Designing a minibinder against a Fido domain protein

The target is a Fido domain-containing protein from Candidatus Uhrbacteria, and the sequence here may be one domain of it. Its binding site is a largely helical surface where hydrophobic side chains lie among polar residues and neighbouring loops.

Target sequence: MIRYLDLEFVRLTIIPVIRNIFEQYHEPVPQYEDDIDGLRKLEGCLERVKFQYYSTLVSKAAALFISINLGHYFSNGNKRLALGVLVTFLVENHVHFLNLSSESYQQLITDLFPYYMVLHEQQLTGLDYGYYHLAVAVADSKRAGMLHETLKQRVEAFILATTDAERANSH

Starting binder, 68 residues: MSKVDEVFEFVKDFIEELAEKNGEDPEKAERRMRKLLKLFNVLAWKGGMTHEELAKQFIKLVKKMEER

In silico complex, binder last:
């Protein structure tokens, strides 16, 4: 049985972490709690993935990530929110992240998102490197002309290659 | 060894003290804090920090969340 996130869980766990990061970096803090329309869109996304149209754990995870990352629910902080929801959804469903090298992640990102140029300005490694670049590559997919169905398949492939979700993907 | 496992070694004593203060089972507190640390680490998007520096930033986050 798949464990879903609801809006209250996201508000109490993920959002405080993101706000604290922006505060620590002295960046404009996302106005999540004051954006009623954004919160309604987020709740709609969290509810929509419960439907059978999204038939597997990985399909639901990709849908959450893409919808929040590209949906412009909030004025800022959408990439971090999308990534926070993705990681939390996988963890709550007992998915484990593989211990891959930065080089393996770089190759995977290059293979799946060939329009995306990995910049070496980031000093991230391993898991952090891979999922950061996933978030940026997905955010840039529209300008690159990648079709939504292709994008979804590529995000699903990324999740399958970087986690043990294959076991959880079985019903 | 994952980065989260290595960073967690720097915060173990803090988490044990927090669990005792809150009356929480130590193993349950550790599982909860590992999940939170993983989330924080993935969302920080800041390279160049040592594991100890990242742990200090995580401790600040936890203290702020516990102030309620």
């Amino acid at each position: 049985m798949i464990r879903y996130l609801d809006l209250e869980f996201v508000r109490l766990t993920i959002i405080p972490v993101i706000r604290n990061i922006f505060e620590q970096y002295h960046e404009p803090v996302p106005q999540y709690e004051d954006d009623i329309d954004g919160l309604r869109k987020l709740e709609g996304c969290l509810e929509r993935v419960k439907f059978q149209y999204y038939s597997t754990l990985v399909s639901k995870a990709a849908a959450l990530f893409i919808s929040i990352n590209l949906g412009h629910y909030f004025s800022n902080g959408n990439k971090r929110l999308a990534l926070g929801v993705l990681v939390t959804f996988l963890v709550e469903n007992h998915v484990h992240f593989l211990n891959l090298s930065s080089e393996s992640y770089q190759q995977l990102i290059t293979d799946l998102f060939p329009y995306y140029m990995v910049l070496h300005e980031q000093q991230l490694t391993g898991l952090d490197y891979g999922y950061y670049h996933l978030a940026v590559a997905v955010a840039d997919s529209k300008r690159a002309g990648m079709l939504h169905e292709t994008l979804k398949q590529r995000v699903e492939a990324f999740i399958l290659a970087t986690t043990d979700a294959e076991r959880a993907n079985s019903h | 060894m994952s980065k989260v496992d290595e960073v967690f070694e720097f915060v173990k004593d803090f988490i044990e003290e927090l669990a005792e203060k809150n009356g929480e089972d130590p193993e349950k507190a550790e599982r909860r804090m590992r999940k939170l640390l993983k989330l924080f680490n993935v969302l920080a998007w800041k390279g160049g920090m040592t594991h100890e520096e990242l742990a200090k930033q995580f401790i600040k986050l936890v203290k702020k969340m516990e102030e309620r």

All structures and outcomes here are computed, and none has been tested by experiment.

The binder's second helix lies across the site, with further contacts from the following loop and the first and third helices. Each design adds binder mutations to the baseline, meaning the best design so far.

Is Leu43Phe + Ala44Gly an upgrade?

Result: No, a large predicted downgrade. In the binder's second helix, Leu43 nestles among target Ile18, Arg80, Leu83 and Gly84, while the Ala44 backbone hydrogen-bonds to target Tyr25 and Arg80. The variant cannot be placed reliably. The ring may suit the pocket less well, or glycine may loosen the helix.

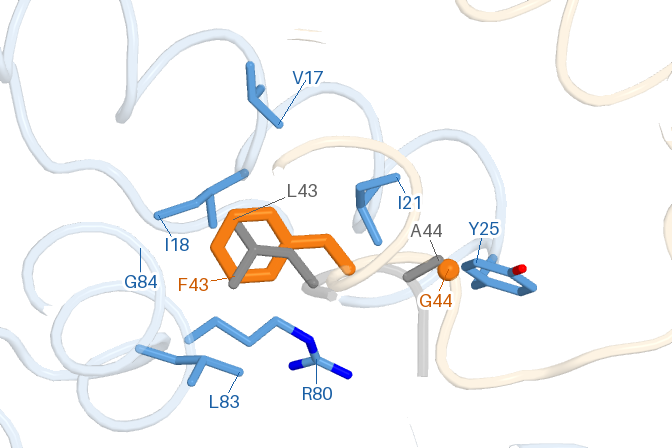
Leu43Phe + Ala44Gly, with old side chains gray, new ones orange, and target residues including Ile18, Tyr25 and Arg80 blue. Dashes in these pictures mark polar contacts in a single prediction; the description keeps to bonds found in a majority of the models.

Should Gln57His + Lys60Ala go into the affinity-maturation round?

Result: No; it is predicted to undermine binding severely. Both third-helix positions originally just graze target Gln24. His57 gains a backbone hydrogen bond to it and leans on target Tyr25, but binder Ala44 loses its bond to Tyr25 and binder Trp45 leaves target Lys79. These losses may outweigh the gains.

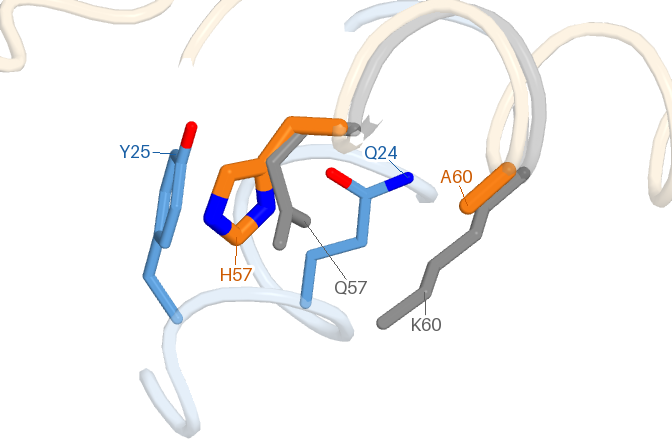
Gln57His + Lys60Ala beside target Gln24 and Tyr25.

Does Lys3Gly + Asn41Gln impair binding?

Result: Yes, predicted binding is impaired. Target Asp128 normally takes a salt bridge from Lys3, in the first helix, and a hydrogen bond from Asn41, in the second. Gly3 makes no lasting contact and Gln41 only brushes the aspartate, which probably leaves its charge poorly partnered.

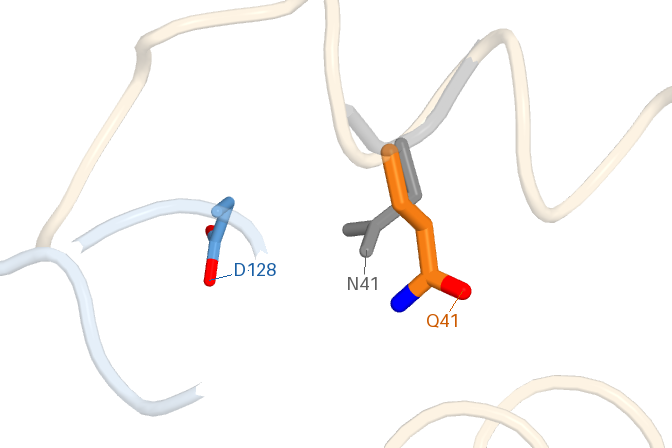
Asn41Gln beside target Asp128.

Which is expected to bind more tightly, Leu39Ser + Lys64Leu or the baseline?

Result: The baseline, by far. Second-helix Leu39 covers target Ile14, Val17 and Gly84, and third-helix Lys64 forms a salt bridge with target Glu23. No dependable binding arrangement emerges for the variant, plausibly because serine offers little hydrophobic surface and leucine has no charge.

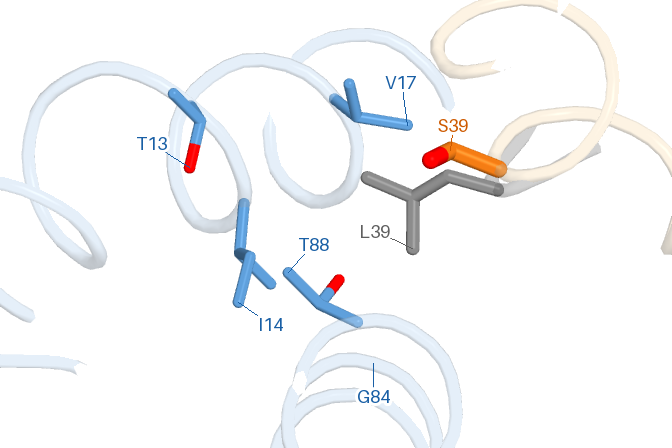
Leu39Ser overlaid on the baseline pose, near target Ile14, Val17 and Gly84.

Is Lys3Tyr + Trp45Tyr an upgrade?

Result: No, a steep computed downgrade. Trp45, in the binder's loop, spreads its broad ring against target Lys79, Arg80, Leu83 and Tyr132. The mutations shrink that ring and remove the charge facing target Asp128. Either could matter, but the variant's placement is too uncertain to interpret.

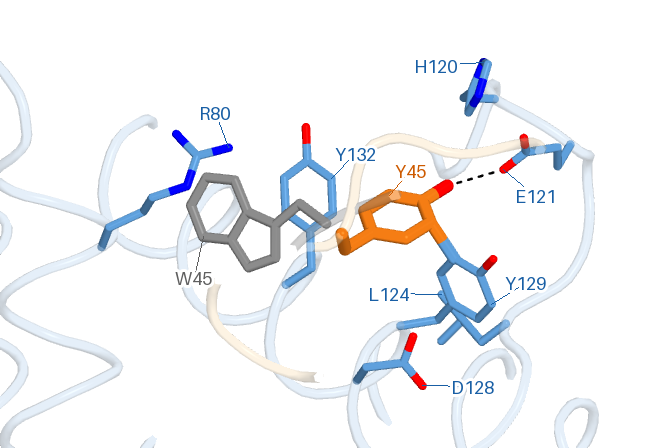
Trp45Tyr with target Arg80, Leu124 and Tyr132.

Should Leu43Asn + Trp45Tyr go into the affinity-maturation round?

Result: No; modelled binding suffers greatly. The smaller loop ring now comes with a polar amide in place of the leucine between target Ile18 and Leu83. Burying an amide without partners is usually costly, which may help explain why no convincing complex forms.

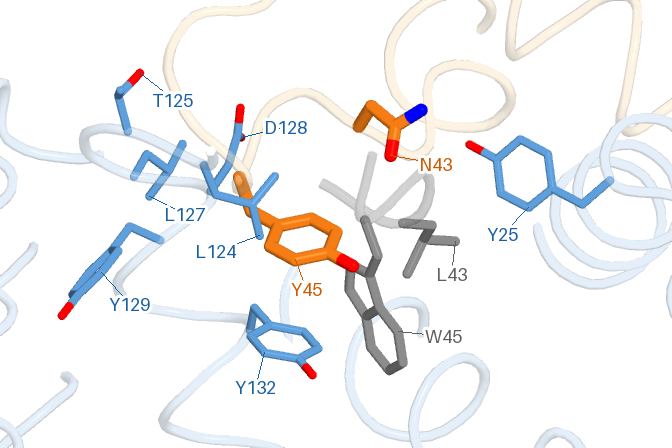
Leu43Asn + Trp45Tyr overlaid on the baseline pose, with target Tyr25, Leu124 and Tyr132.

Does Trp45Tyr + Leu61Ala impair binding?

Result: Yes, predicted binding is badly impaired. Tyr45 keeps target Arg80, Leu83 and Tyr132 but trades Lys79 for Leu124. In the third helix, Ala61 still meets target Asn20 but no longer reaches Val17. Both side chains shrink, so thinner packing is a likely cause.

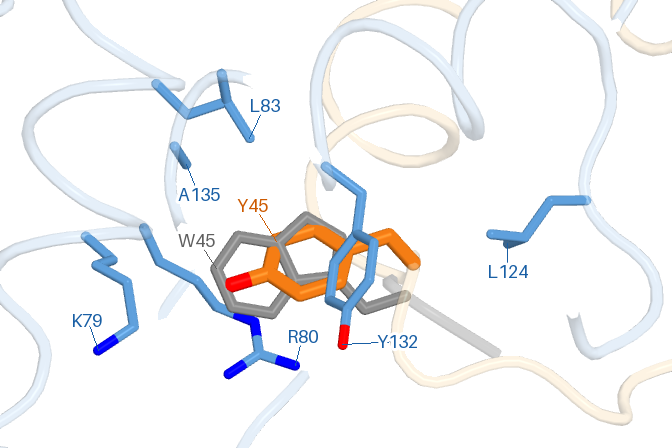
Trp45Tyr among target Lys79, Arg80, Leu83, Leu124 and Tyr132.

Which is expected to bind more tightly, Lys3Arg + Leu43Gln or the baseline?

Result: The baseline, by a wide margin. Arginine preserves the positive charge near target Asp128, whereas glutamine brings polarity to the pocket at target Ile18 and Leu83. Chemistry points to Gln43, though the mutations are not separated and the variant has no trustworthy pose.

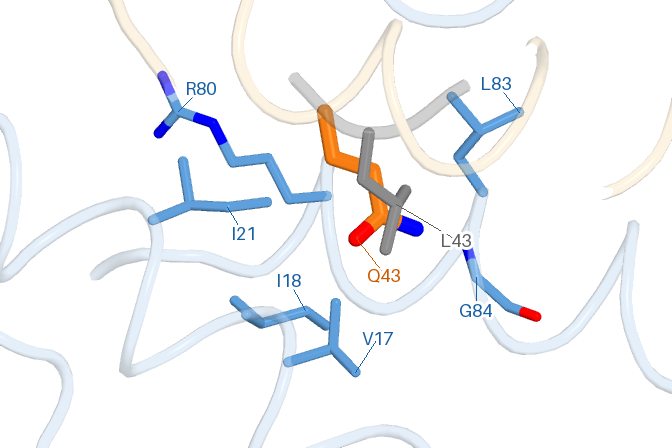
Leu43Gln with target Ile18, Arg80 and Leu83.

Is Lys35Phe + Leu39Ile an upgrade?

Result: No, a predicted downgrade. In the second helix, Phe35 keeps target Val91 and adds Phe9 and Thr88, but forfeits the salt bridge to Glu92. Ile39 leaves target Ile14, Val17 and Gly84 for Val87 and Thr88. Binder Arg68 also comes near the like-charged target Arg19. The new packing apparently fails to compensate.

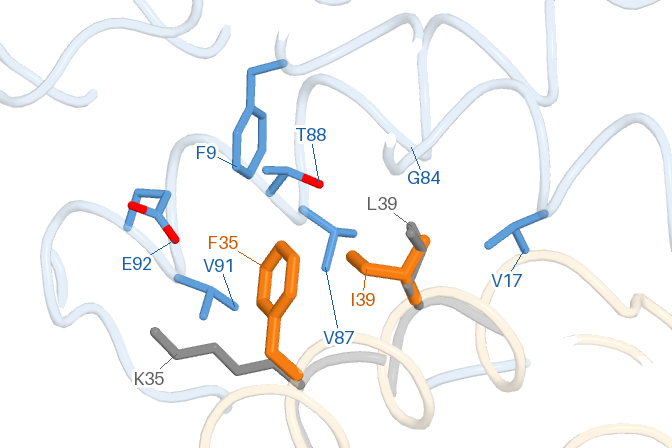
Lys35Phe + Leu39Ile with target Phe9, Thr88, Val91 and Glu92.

Should Lys38Tyr + Gly48Ser go into the affinity-maturation round?

Result: Optional; predicted binding is about the same. Second-helix Tyr38 retains target Val91 and Phe97 and adds Val87 and Leu127, while loop residue 48 still only skims target Gln123. The extra contact brings no clear benefit, and the starting binder remains the baseline.

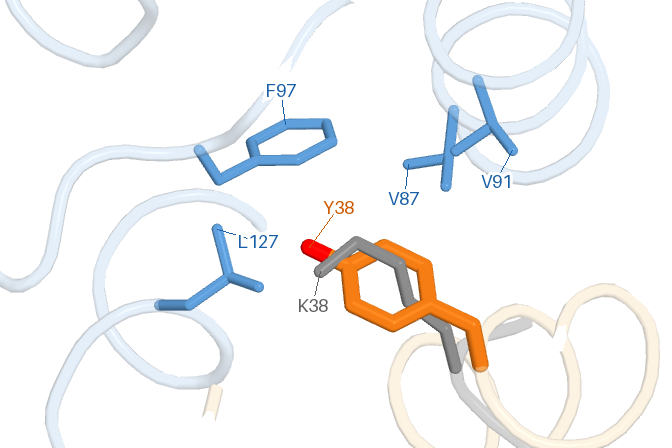
Lys38Tyr with target Val87, Val91, Phe97 and Leu127.

Does Leu36Phe + Leu43Ile impair binding?

Result: Yes, computed binding falls sharply. Second-helix Leu36 hardly reaches target Val17, whereas Phe36 presses on target Val87 and Val91, and the binder shifts. Ile43 gains target Ile21 but stops packing against Arg80 and Leu83, although its backbone bond survives. Either new shape might unseat the helix.

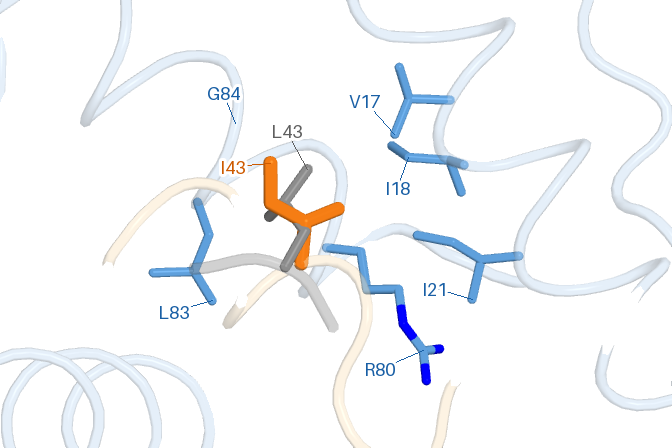
Leu43Ile with target Ile18, Ile21, Arg80 and Leu83.

Which is expected to bind more tightly, Phe40Leu + Lys64Leu or the baseline?

Result: The baseline, by a long way. Second-helix Phe40 rests on target Val17 and Ile21. The variant gives up both this ring and the charge paired with target Glu23, and finds no reliable pose. Either loss could be responsible.

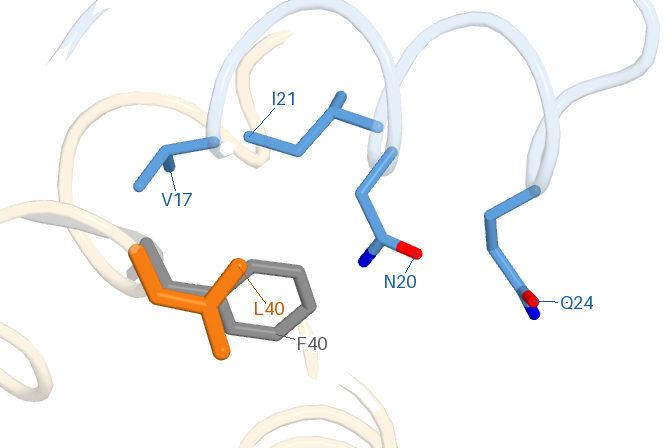
Phe40Leu with target Val17, Asn20, Ile21 and Gln24.

Is Leu39Ser + Gly48Leu an upgrade?

Result: No, a major predicted downgrade. Serine again replaces the leucine over target Ile14 and Val17, while a bulky residue replaces the flexible glycine near target Gln123. As with the earlier Ser39 design, placement is uncertain, suggesting that position 39 needs its hydrophobic side chain.

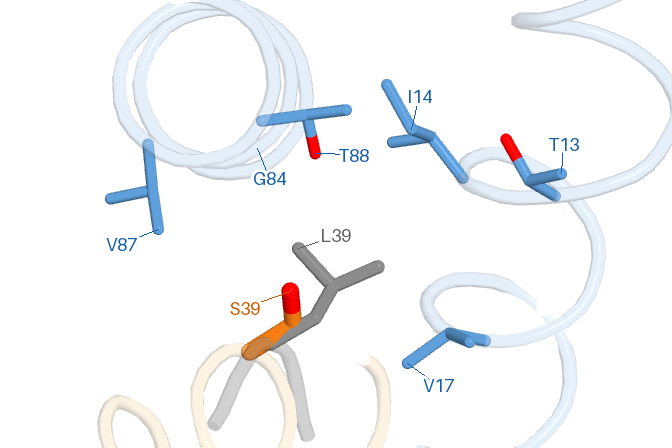
Leu39Ser overlaid on the baseline pose, near target Ile14, Val17 and Val87.

Should Ala44Ile + Lys46Leu go into the affinity-maturation round?

Result: No; it is expected to weaken binding greatly. The Ala44 backbone and loop residue Lys46 both engage target Tyr25, and the variant has no well-defined position on the site. Isoleucine branches close to the backbone and may strain the helix end, or the loop may need its lysine.

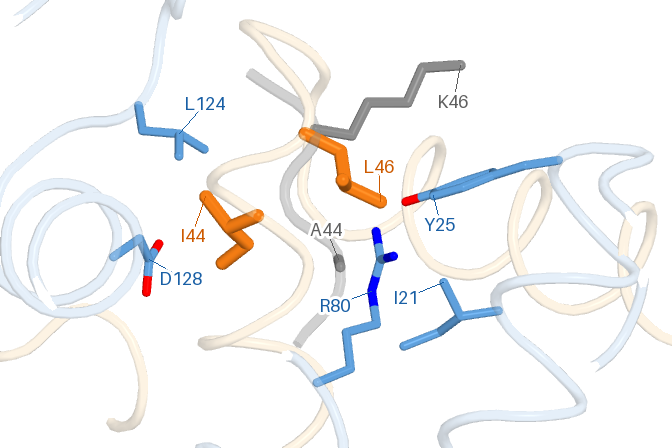
Ala44Ile + Lys46Leu overlaid on the baseline pose, with target Ile21, Tyr25 and Arg80.

Does Lys38Leu + Phe40Tyr impair binding?

Result: No, it improves predicted binding. Leu38 keeps target Phe97 and exchanges Val91 for Val87, setting an uncharged side chain on a hydrophobic patch. Tyr40 preserves the ring contacts with target Val17 and Ile21 and adds a hydrogen bond to Gln24. Binder Met65 also reaches target Val17. Either mutation may drive the gain, and both enter the new baseline.

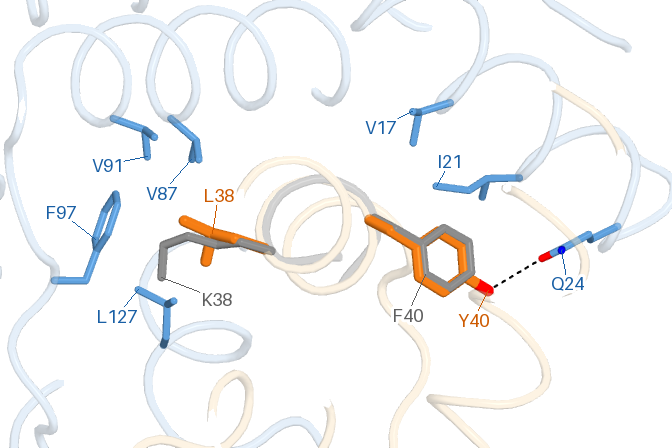
Lys38Leu + Phe40Tyr with target Val17, Ile21, Gln24, Val87 and Phe97.

Which is expected to bind more tightly, Leu43Phe + Lys64Glu or the new baseline?

Result: The baseline, by a large margin. Phe43 keeps the leucine's contacts and adds target Val17 and Ile21, but backbone bonds from binder Ala44 to target Tyr25 and from binder Gly47 to target Gln122 disappear. Glu64 loses the salt bridge to target Glu23, although binder Lys46 gains one with target Glu27. The ring may displace its neighbours, and the charge reversal may add to the cost.

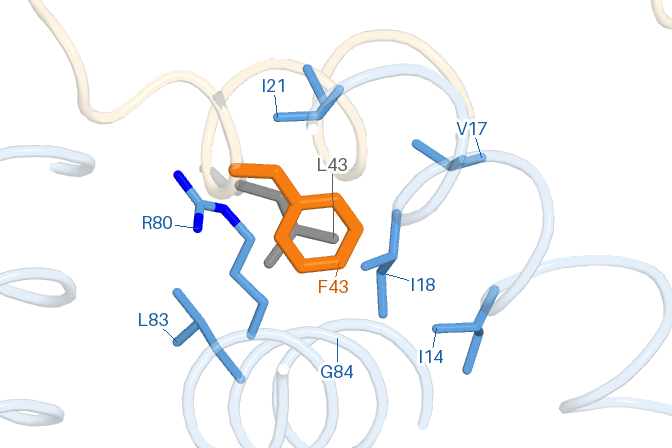
Leu43Phe among target Val17, Ile18, Ile21, Arg80 and Leu83.

Is Leu61Tyr + Lys64His an upgrade?

Result: No, a computed downgrade. Tyr61 meets target Val17 and Asn20 as leucine does, but His64 drops the salt bridge to target Glu23. Binder Tyr40 also loses target Ile21, and binder Met65 loses target Val17. Lost charge pairing and disturbed packing may both contribute.

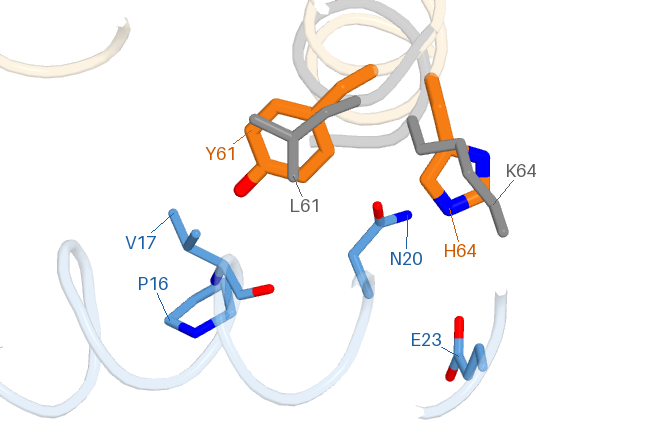
Leu61Tyr + Lys64His with target Pro16, Val17, Asn20 and Glu23.

Should Ala44Leu + Lys60Glu go into the affinity-maturation round?

Result: Yes; it is predicted to boost binding, and both mutations are kept. Leu44 reaches target Ile21, keeps the backbone bond to Tyr25 and regains the starting binder's bond to Arg80. Position 60 has no persistent target contact before or after. Leucine suits a helix better than the glycine or isoleucine tried at 44 and is the likelier contributor, though its effect is not isolated.

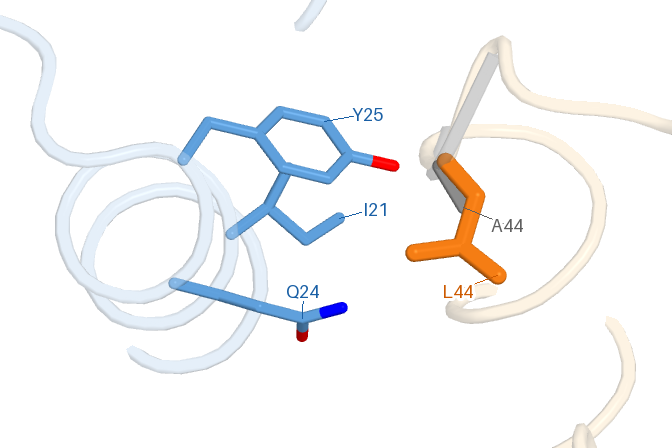
Ala44Leu with target Ile21, Gln24 and Tyr25.

The best design overall carries Lys38Leu + Phe40Tyr + Ala44Leu + Lys60Glu. Its interface is modelled with confidence, and its predicted binding is far better than the starting binder's.

Final sequence: MSKVDEVFEFVKDFIEELAEKNGEDPEKAERRMRKLLLLYNVLLWKGGMTHEELAKQFIELVKKMEER

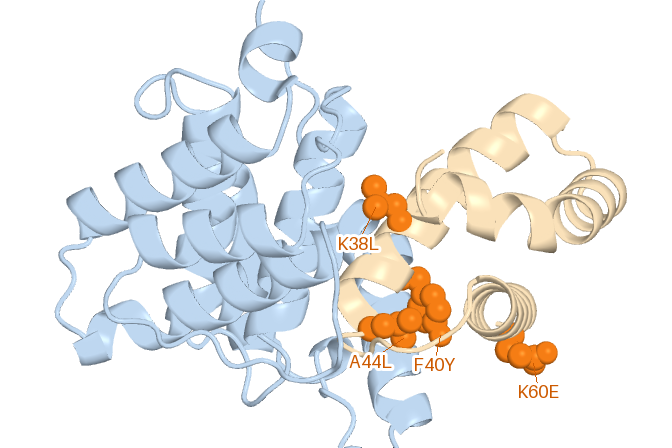
The final complex, with the target pale blue, the binder pale orange and the mutated side chains as orange spheres.

The predictions favor a hydrophobic second helix and adjoining loop at the heart of the interface. Binder Leu39 covers target Ile14 and Val17, Val42 meets target Leu83 and Leu127, Leu43 sits between target Ile18 and Leu83, and Trp45 lies against target Arg80 and Tyr132. Around these, they favor leucine at 38 against target Val87 and Phe97, tyrosine at 40 bonding to target Gln24, and leucine at 44 against target Ile21.

At the edges, they favor binder Lys3 and Asn41 for target Asp128, and binder Lys35 for target Glu92. Binder Lys64 also seems worth keeping, although its salt bridge is not among the final design's main contacts. Because the mutations come in pairs, these individual preferences are inferences. The predictions argue against polar or reshaped side chains at 39 and 43, smaller ones at 40, 45 and 61, and extra packing bought at the cost of salt bridges or the backbone bonds at the end of the second helix.